# Mutational analysis of a minibinder against a phospholipase A2 domain-containing protein

The target is a phospholipase A2 domain-containing protein from Eubacteriales.

Target sequence: MAAAQKKAIAFPVYGNWCGPYYGSGTPIDLLDKGCKNHDVCYENKGRHKCSCDKTFLSYINTNYNKMTGVKQKAMAKVIKAWLQIKTSNVTKKGGNFSCKK

Starting binder sequence: SELKEELKKMLKNLQEFKEALKDLISIYKKDKGGVGFDDDDDDDDDDDDDDLDDEMAAFMRWAKQQKKKFNKQRRRLEKLLKQ

Predicted structure:
């Protein structure tokens, strides 16, 4: 699939789908499922699409308290904070942290 | 006014990211089996650890880079708020 394509900016690798590359296989937990949906969203709508990032942020907020692993929860916090920065209006003027449209 | 509120929100988001990274790094250090007094080790262990595999080392370098970027942005935004 698109596994050879590198993302311009990578967040840390976690599970099968969270990381710099389009993932593969069965998600290992709730966070990894969110990463899968986010990767698929980028594939369908374009890299760094704001709607994909906002959807992932909402998914984490909704599912955080159902996440049981300590590493899963800590990684979810990192991804959540990163998405909050990407979708912020203040960073909209460009740079690595601003999502598109 | 609106810009000032958005800058304050961004400063909060940058701080939350820094704290989340610190927590995650601490968890990864515990996974390595190092049982230390967690309160004291955050300052100096960044460059000493040689037992990390290549993937973990790359993660730690990425995390340091993000902290530097966000600290620089945080300082810049704080200056704008003082004006």
């Amino acid at each position: 699939m698109a596994a050879a394509q590198k993302k311009a900016i990578a967040f840390p690798v976690y599970g099968n789908w969270c990381g710099p590359y389009y993932g593969s296989g069965t998600p290992i937990d709730l966070l990894d499922k969110g990463c899968k949906n986010h990767d698929v969203c980028y594939e369908n709508k374009g890299r760094h699409k704001c709607s994909c990032d906002k959807t992932f942020l909402s998914y984490i907020n909704t599912n955080y308290n159902k996440m049981t692993g300590v590493k899963q929860k800590a990684m979810a916090k990192v991804i959540k904070a990163w998405l909050q920065i990407k979708t912020s209006n203040v960073t909209k003027k460009g740079g690595n942290f601003s999502c598109k449209k | 006014s609106e810009l000032k509120e958005e800058l304050k929100k961004m400063l909060k988001n940058l701080q939350e990211f820094k704290e989340a990274l610190k927590d995650l790094i601490s968890i990864y250090k515990k996974d390595k089996g190092g049982v230390g007094f967690d309160d004291d080790d955050d300052d100096d262990d960044d460059d000493d650890d040689d037992d990390l595999d290549d993937e973990m080392a790359a993660f730690m370098r990425w995390a340091k880079q993000q902290k530097k970027k966000f600290n620089k942005q945080r300082r810049r935004l704080e200056k704008l708020l003082k004006q």

Every structure and effect reported here comes from computational prediction, not from measurement.

## Round 1: D23→E

Once D23→E is made, the predicted interaction stays about as strong as in the template, the best design so far (here the starting binder). D23, in binder helix 1, has no stable target contact, whereas the longer glutamate forms a salt bridge with target K77. Binder E6 and L21 lose their packing on target V90 and V78, respectively, which may offset the bridge. The template is unchanged.

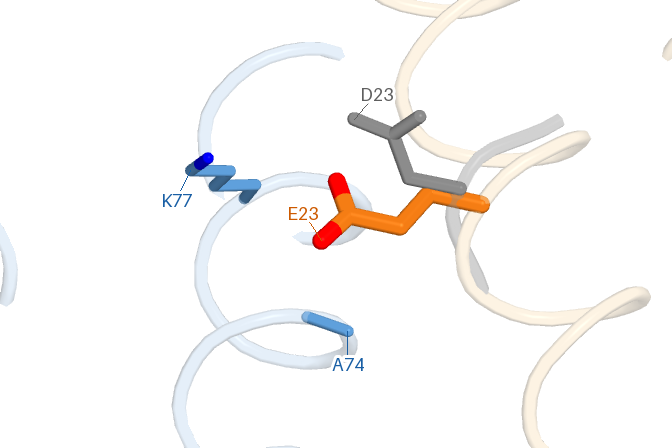
D23→E near target A74 and K77, with the old side chain gray, the new one orange and target residues blue. Throughout, dashed lines are the polar contacts of just the one model drawn; the text goes by what most predictions agree on, which may be fewer bonds.

## Round 2: I27→F and K69→T

The I27→F, K69→T variant's predicted affinity sinks below the template's. In helix 1, F27 rests on target V70 and K71, as isoleucine does. In helix 3, T69 packs against target F97, which K69 only grazes, and binder Q66 joins it. These contacts do not explain the loss, and neither mutation is kept.

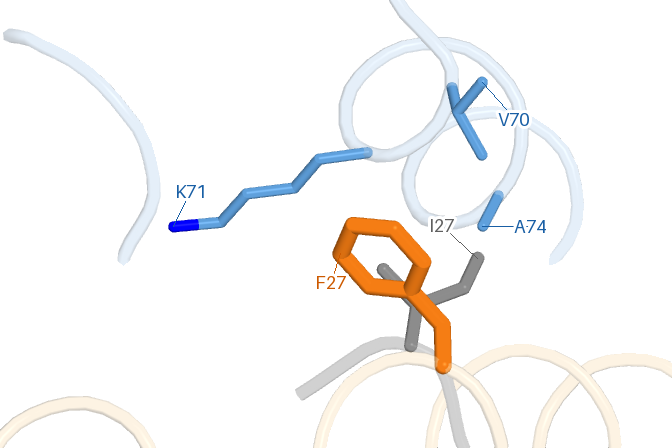
I27→F beside target V70, K71 and A74.

## Round 3: A20→L

For A20→L, the predicted outcome is a large loss of affinity. A20, in helix 1, sits against target K77 and V78, but the leucine variant cannot be placed reliably on the target. The helices probably approach too closely here for much more than a methyl group. Alanine stays.

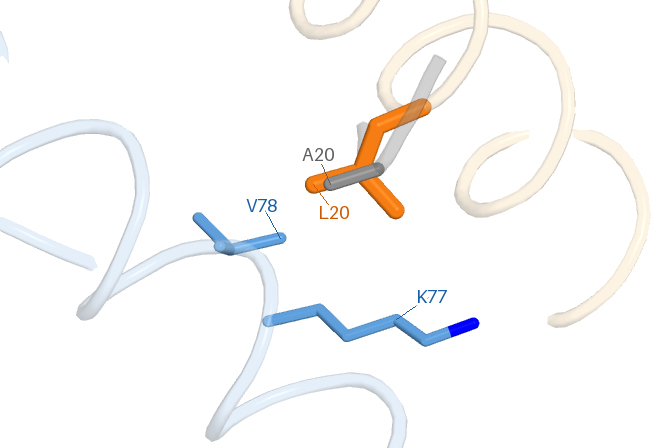
A20→L overlaid on the template's pose, with target K77 and V78.

## Round 4: D23→N and Y28→D

Given D23→N and Y28→D, predicted binding drops sharply. In the template's helix 1, D23 has no steady partner and Y28 lies against target K71 and M75. The variant's position is uncertain. Replacing an aromatic ring with a short carboxylate beside methionine may be costly, although the two effects are not separated. Both mutations are discarded.

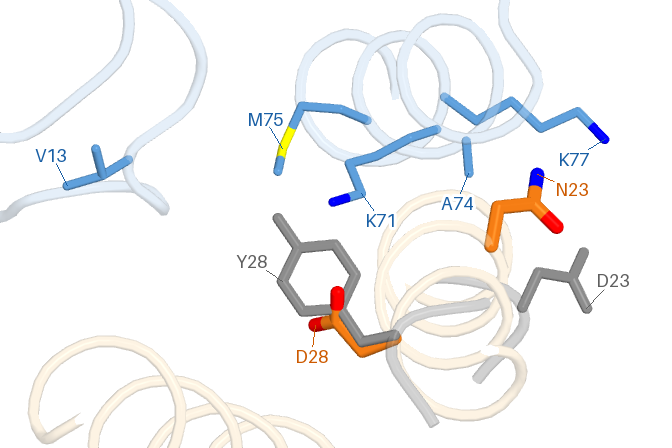
Y28→D and D23→N overlaid on the template's pose, with target V13, K71, A74, M75 and K77.

## Round 5: N13→A and L21→A

Relative to the template, N13→A and L21→A make the modelled interaction much weaker. These helix 1 residues originally contact target I85 and V78, respectively, and the variant yields no dependable complex. Trimming both plausibly removes too much packing along the target helix. The template stands.

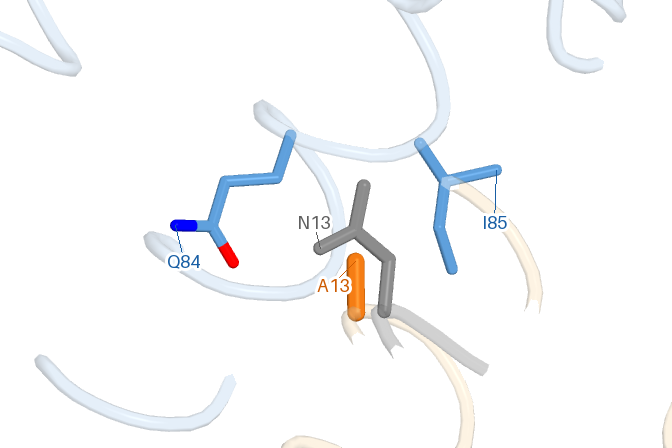
N13→A overlaid on the template's pose, with target Q84 and I85.

## Round 6: A20→M and Q66→D

Once A20→M and Q66→D are made, the predicted interaction is severely undermined. A20 fits against target K77 and V78, while Q66, in helix 3, only brushes target F97. The variant has no reliable placement and is dropped. Crowding at position 20 would agree with round 3, though the added charge may contribute.

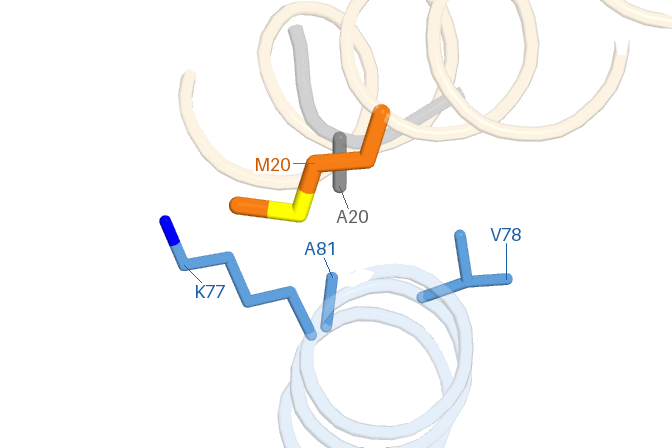
A20→M beside target K77, V78 and A81.

## Round 7: E6→L and L21→F

The E6→L, L21→F variant's computed affinity falls below the template's. In helix 1, position 6 trades packing on target V90 for a glancing contact with target S88, and F21 meets target V78 more loosely than leucine does. Binder F17 gains contact with target V78, but binder M10 leaves target I85, and binder W62 loses its hydrogen bond to the target A10 backbone. The new side chains appear to fit less well, and neither is kept.

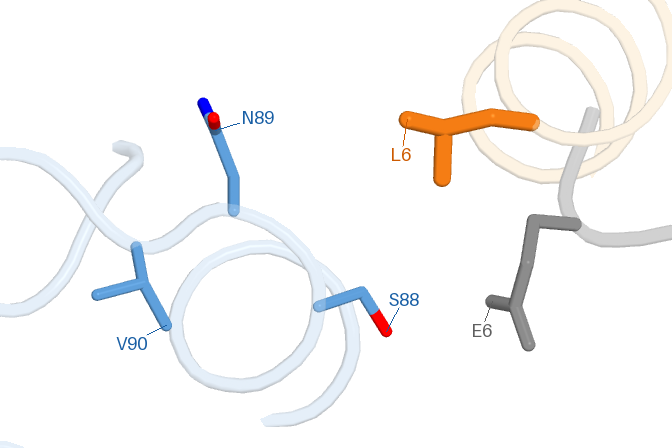
E6→L beside target S88, N89 and V90.

## Round 8: L24→Y

For L24→Y, the prediction is a large gain of affinity. L24, in helix 1, contacts target A74, M75 and V78. Tyrosine keeps the first two and exchanges the third for target K71, while binder F59, in helix 3, gains packing on target M75 and V78. The broad ring probably suits the lysine's aliphatic stem and helps both helices close around this patch. This variant becomes the template.

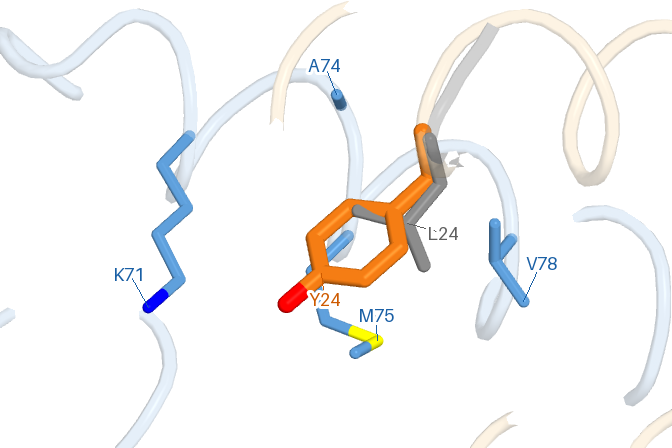
L24→Y among target K71, A74, M75 and V78.

## Round 9: L14→F and F17→I

With L14→F and F17→I, modelled binding drops steeply. In helix 1, position 14 still just grazes target I85, and I17 retains phenylalanine's partners, target A81, W82 and I85. However, binder E16 loses a hydrogen bond to target Q84, and binder F59 loses contact with target V78. Isoleucine may fill this hydrophobic site less fully than a ring, but its effect is not isolated. Neither mutation is retained.

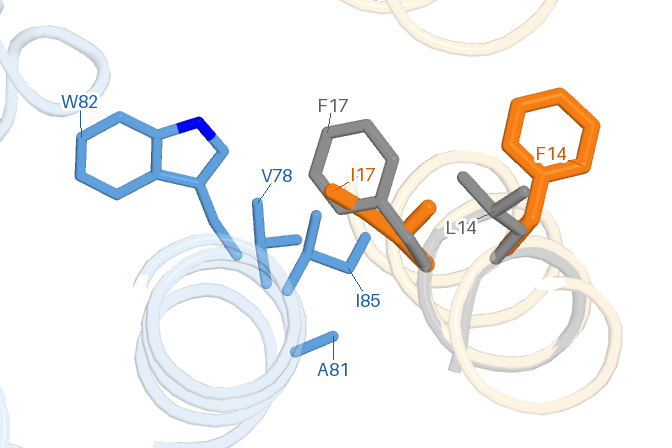
F17→I and L14→F near target V78, A81, W82 and I85.

## Round 10: W62→M and L77→P

Compared with the template, W62→M and L77→P make the predicted interaction far weaker. In helix 3, W62 hydrogen-bonds to the target A10 backbone and packs against target A10, F11, P12, V78 and W82, while binder L77 meets target V90. The variant gives no trustworthy complex and is rejected. Either mutation could be responsible, since methionine lacks the indole's surface and hydrogen-bond donor, and proline disrupts helices.

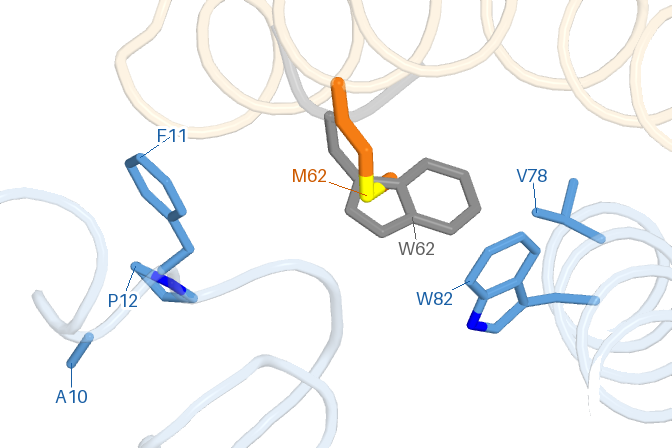
W62→M among target A10, F11, P12, V78 and W82.

## Round 11: M10→Y and A58→N

Once M10→Y and A58→N are made, the modelled interaction is strengthened. In the template's helix 1, M10 only skims target T91, whereas Y10 covers target I85, V90 and T91. In helix 3, position 58 gives up a marginal contact with target V13, while binder F70 and Q73 gain packing on target W82 and F97, respectively. The ring's wider coverage is the likelier cause, although it is not tested alone. Both mutations enter the template.

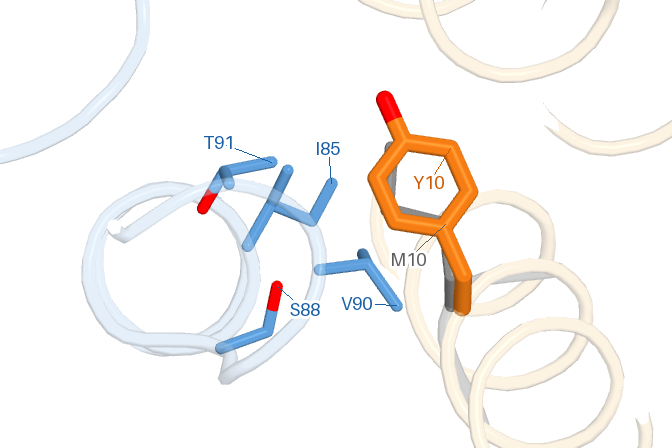
M10→Y beside target I85, S88, V90 and T91.

## Round 12: N13→Y and F17→Y

The N13→Y, F17→Y variant's expected affinity sinks far below the template's. N13 lightly touches target Q84 and I85, and F17 nestles against target A81, W82 and I85. The variant's contacts cannot be assigned with confidence. Bulk at position 13 or a buried hydroxyl at 17 could interfere, and the pair is discarded.

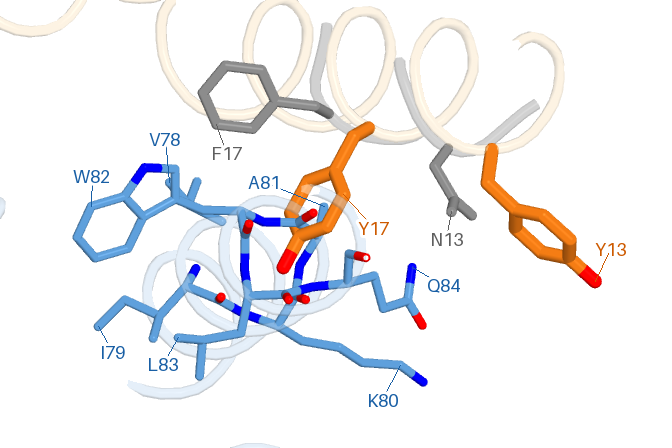
F17→Y and N13→Y overlaid on the template's pose, with target residues including V78, A81, W82 and Q84.

## Round 13: D23→E

For D23→E in the current template, the prediction is essentially no change in affinity. D23 now forms a salt bridge with target K77, and glutamate preserves it. The extra methylene seems to add little, so aspartate stays.

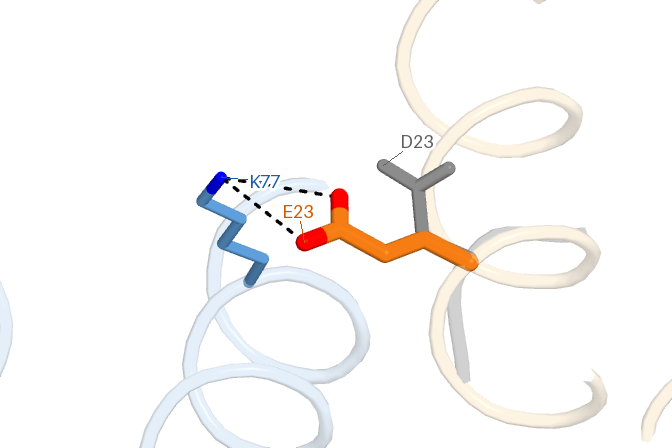
D23→E beside target K77.

## Round 14: Q73→Y and R76→V

Given Q73→Y and R76→V, predicted binding stays roughly level. In helix 3, Q73 contacts target T91 and F97, and tyrosine keeps only the latter. V76 loses arginine's faint contact with target F97, and binder L77 no longer packs against target V90. This edge of the interface appears tolerant, but the template is unchanged.

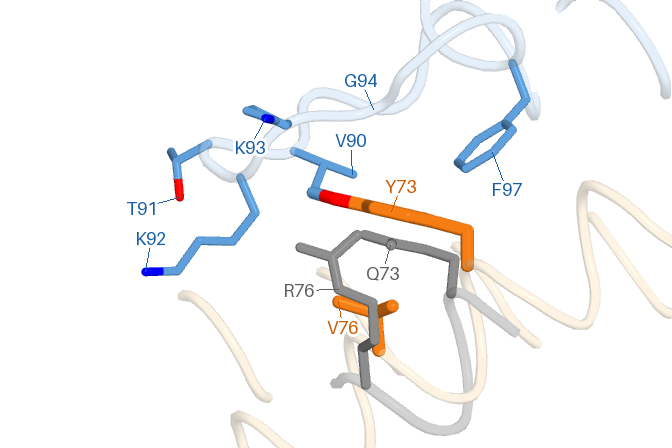
Q73→Y and R76→V near target V90, T91, K92, K93, G94 and F97.

## Round 15: N13→Y and D54→E

Relative to the template, N13→Y and D54→E make the computed interaction much weaker. N13 borders target Q84 and I85, while D54, in helix 3, has no consistent partner. The variant cannot be positioned reliably and is set aside. Tyrosine is the likelier cause, because the other mutation is conservative.

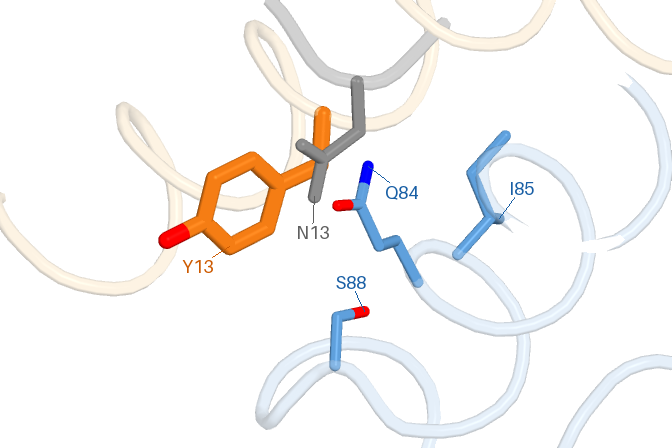
N13→Y overlaid on the template's pose, with target Q84, I85 and S88.

## Round 16: N13→Y

Once N13→Y is made alone, the predicted interaction is severely undermined. Asparagine's light contact with target Q84 and I85 gives way to an uncertain complex, perhaps because the ring has no room. This mutation could thus account for rounds 12 and 15, leaving the effects of F17→Y and D54→E unknown. N13 stays.

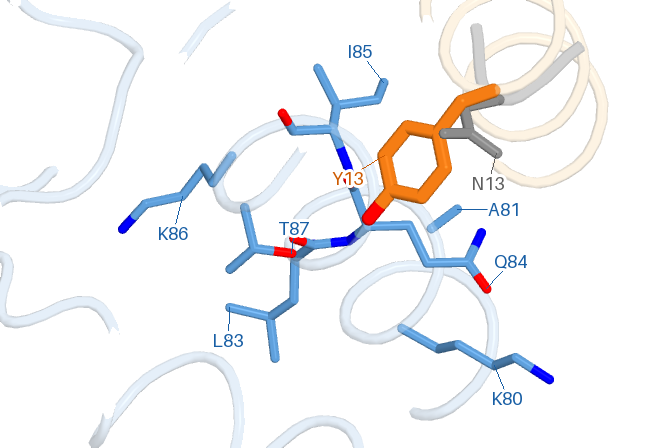
N13→Y overlaid on the template's pose, with target residues including A81, Q84 and I85.

## Round 17: Y10→H and Q65→K

The Y10→H, Q65→K variant's modelled affinity falls below the template's. Y10 spans target I85, V90 and T91, whereas histidine merely grazes the first. Position 65, in helix 3, has no steady contact in either form, so the smaller, more polar ring probably explains the loss. Neither mutation is kept.

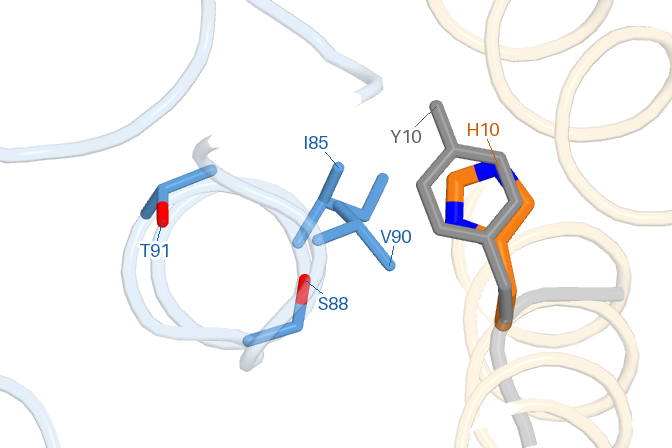
Y10→H beside target I85, S88, V90 and T91.

## Round 18: F17→I and A20→Q

For F17→I with A20→Q, the predicted outcome is a large loss of affinity. I17 keeps target W82 but loses target A81 and I85, and position 20 moves from target K77 and V78 to target V78 and A81 as the binder adopts a different pose. Losing a ring while enlarging its neighbor plausibly spoils the fit between the helices. The template stands.

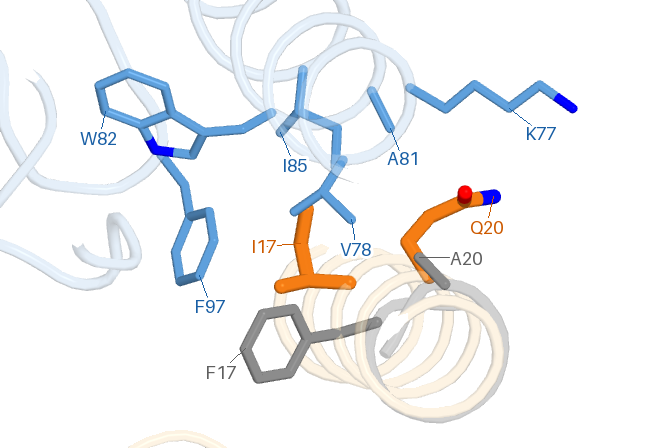
F17→I and A20→Q, with the old binder overlaid on the new pose, near target K77, V78, A81, W82, I85 and F97.

## Final design and interface preferences

The best design is the round 11 variant, which carries M10→Y, L24→Y and A58→N. Its interface is modelled with confidence, and its predicted binding is far stronger than the starting binder's.

Final binder sequence: SELKEELKKYLKNLQEFKEALKDYISIYKKDKGGVGFDDDDDDDDDDDDDDLDDEMANFMRWAKQQKKKFNKQRRRLEKLLKQ

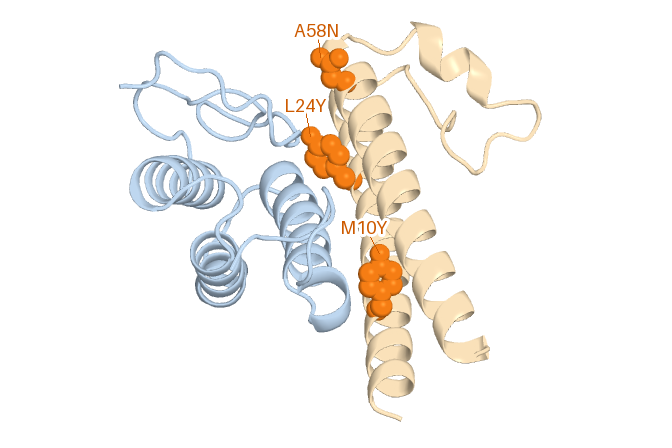
The final complex, with the target pale blue, the binder pale orange and side chains that differ from the start as orange spheres.

The predictions favor an aromatic-rich face on binder helices 1 and 3. In helix 1, tyrosine at 24 covers target K71, A74 and M75, phenylalanine at 17 meets target A81, W82 and I85, and tyrosine at 10 spans target I85, V90 and T91. Of these, only Y24 is supported by a single mutation. Binder L21, I27 and Y28 extend the packing. In helix 3, F59 and W62 bridge target P12 and V78, and binder F70 rests on target W82 and I85. Acidic binder residues add polar links: E16 to target Q84, D23 to target K77 and E55 to target K71. Either acid serves at position 23.

The predictions also favor small residues between the rings, with alanine at 20 and asparagine at 13, and bulk at either position is the clearest thing to avoid. Paired mutations suggest, less firmly, avoiding smaller side chains at binder positions 10, 17, 21, 28 and 62, phenylalanine at 21 or 27, and proline within helix 3.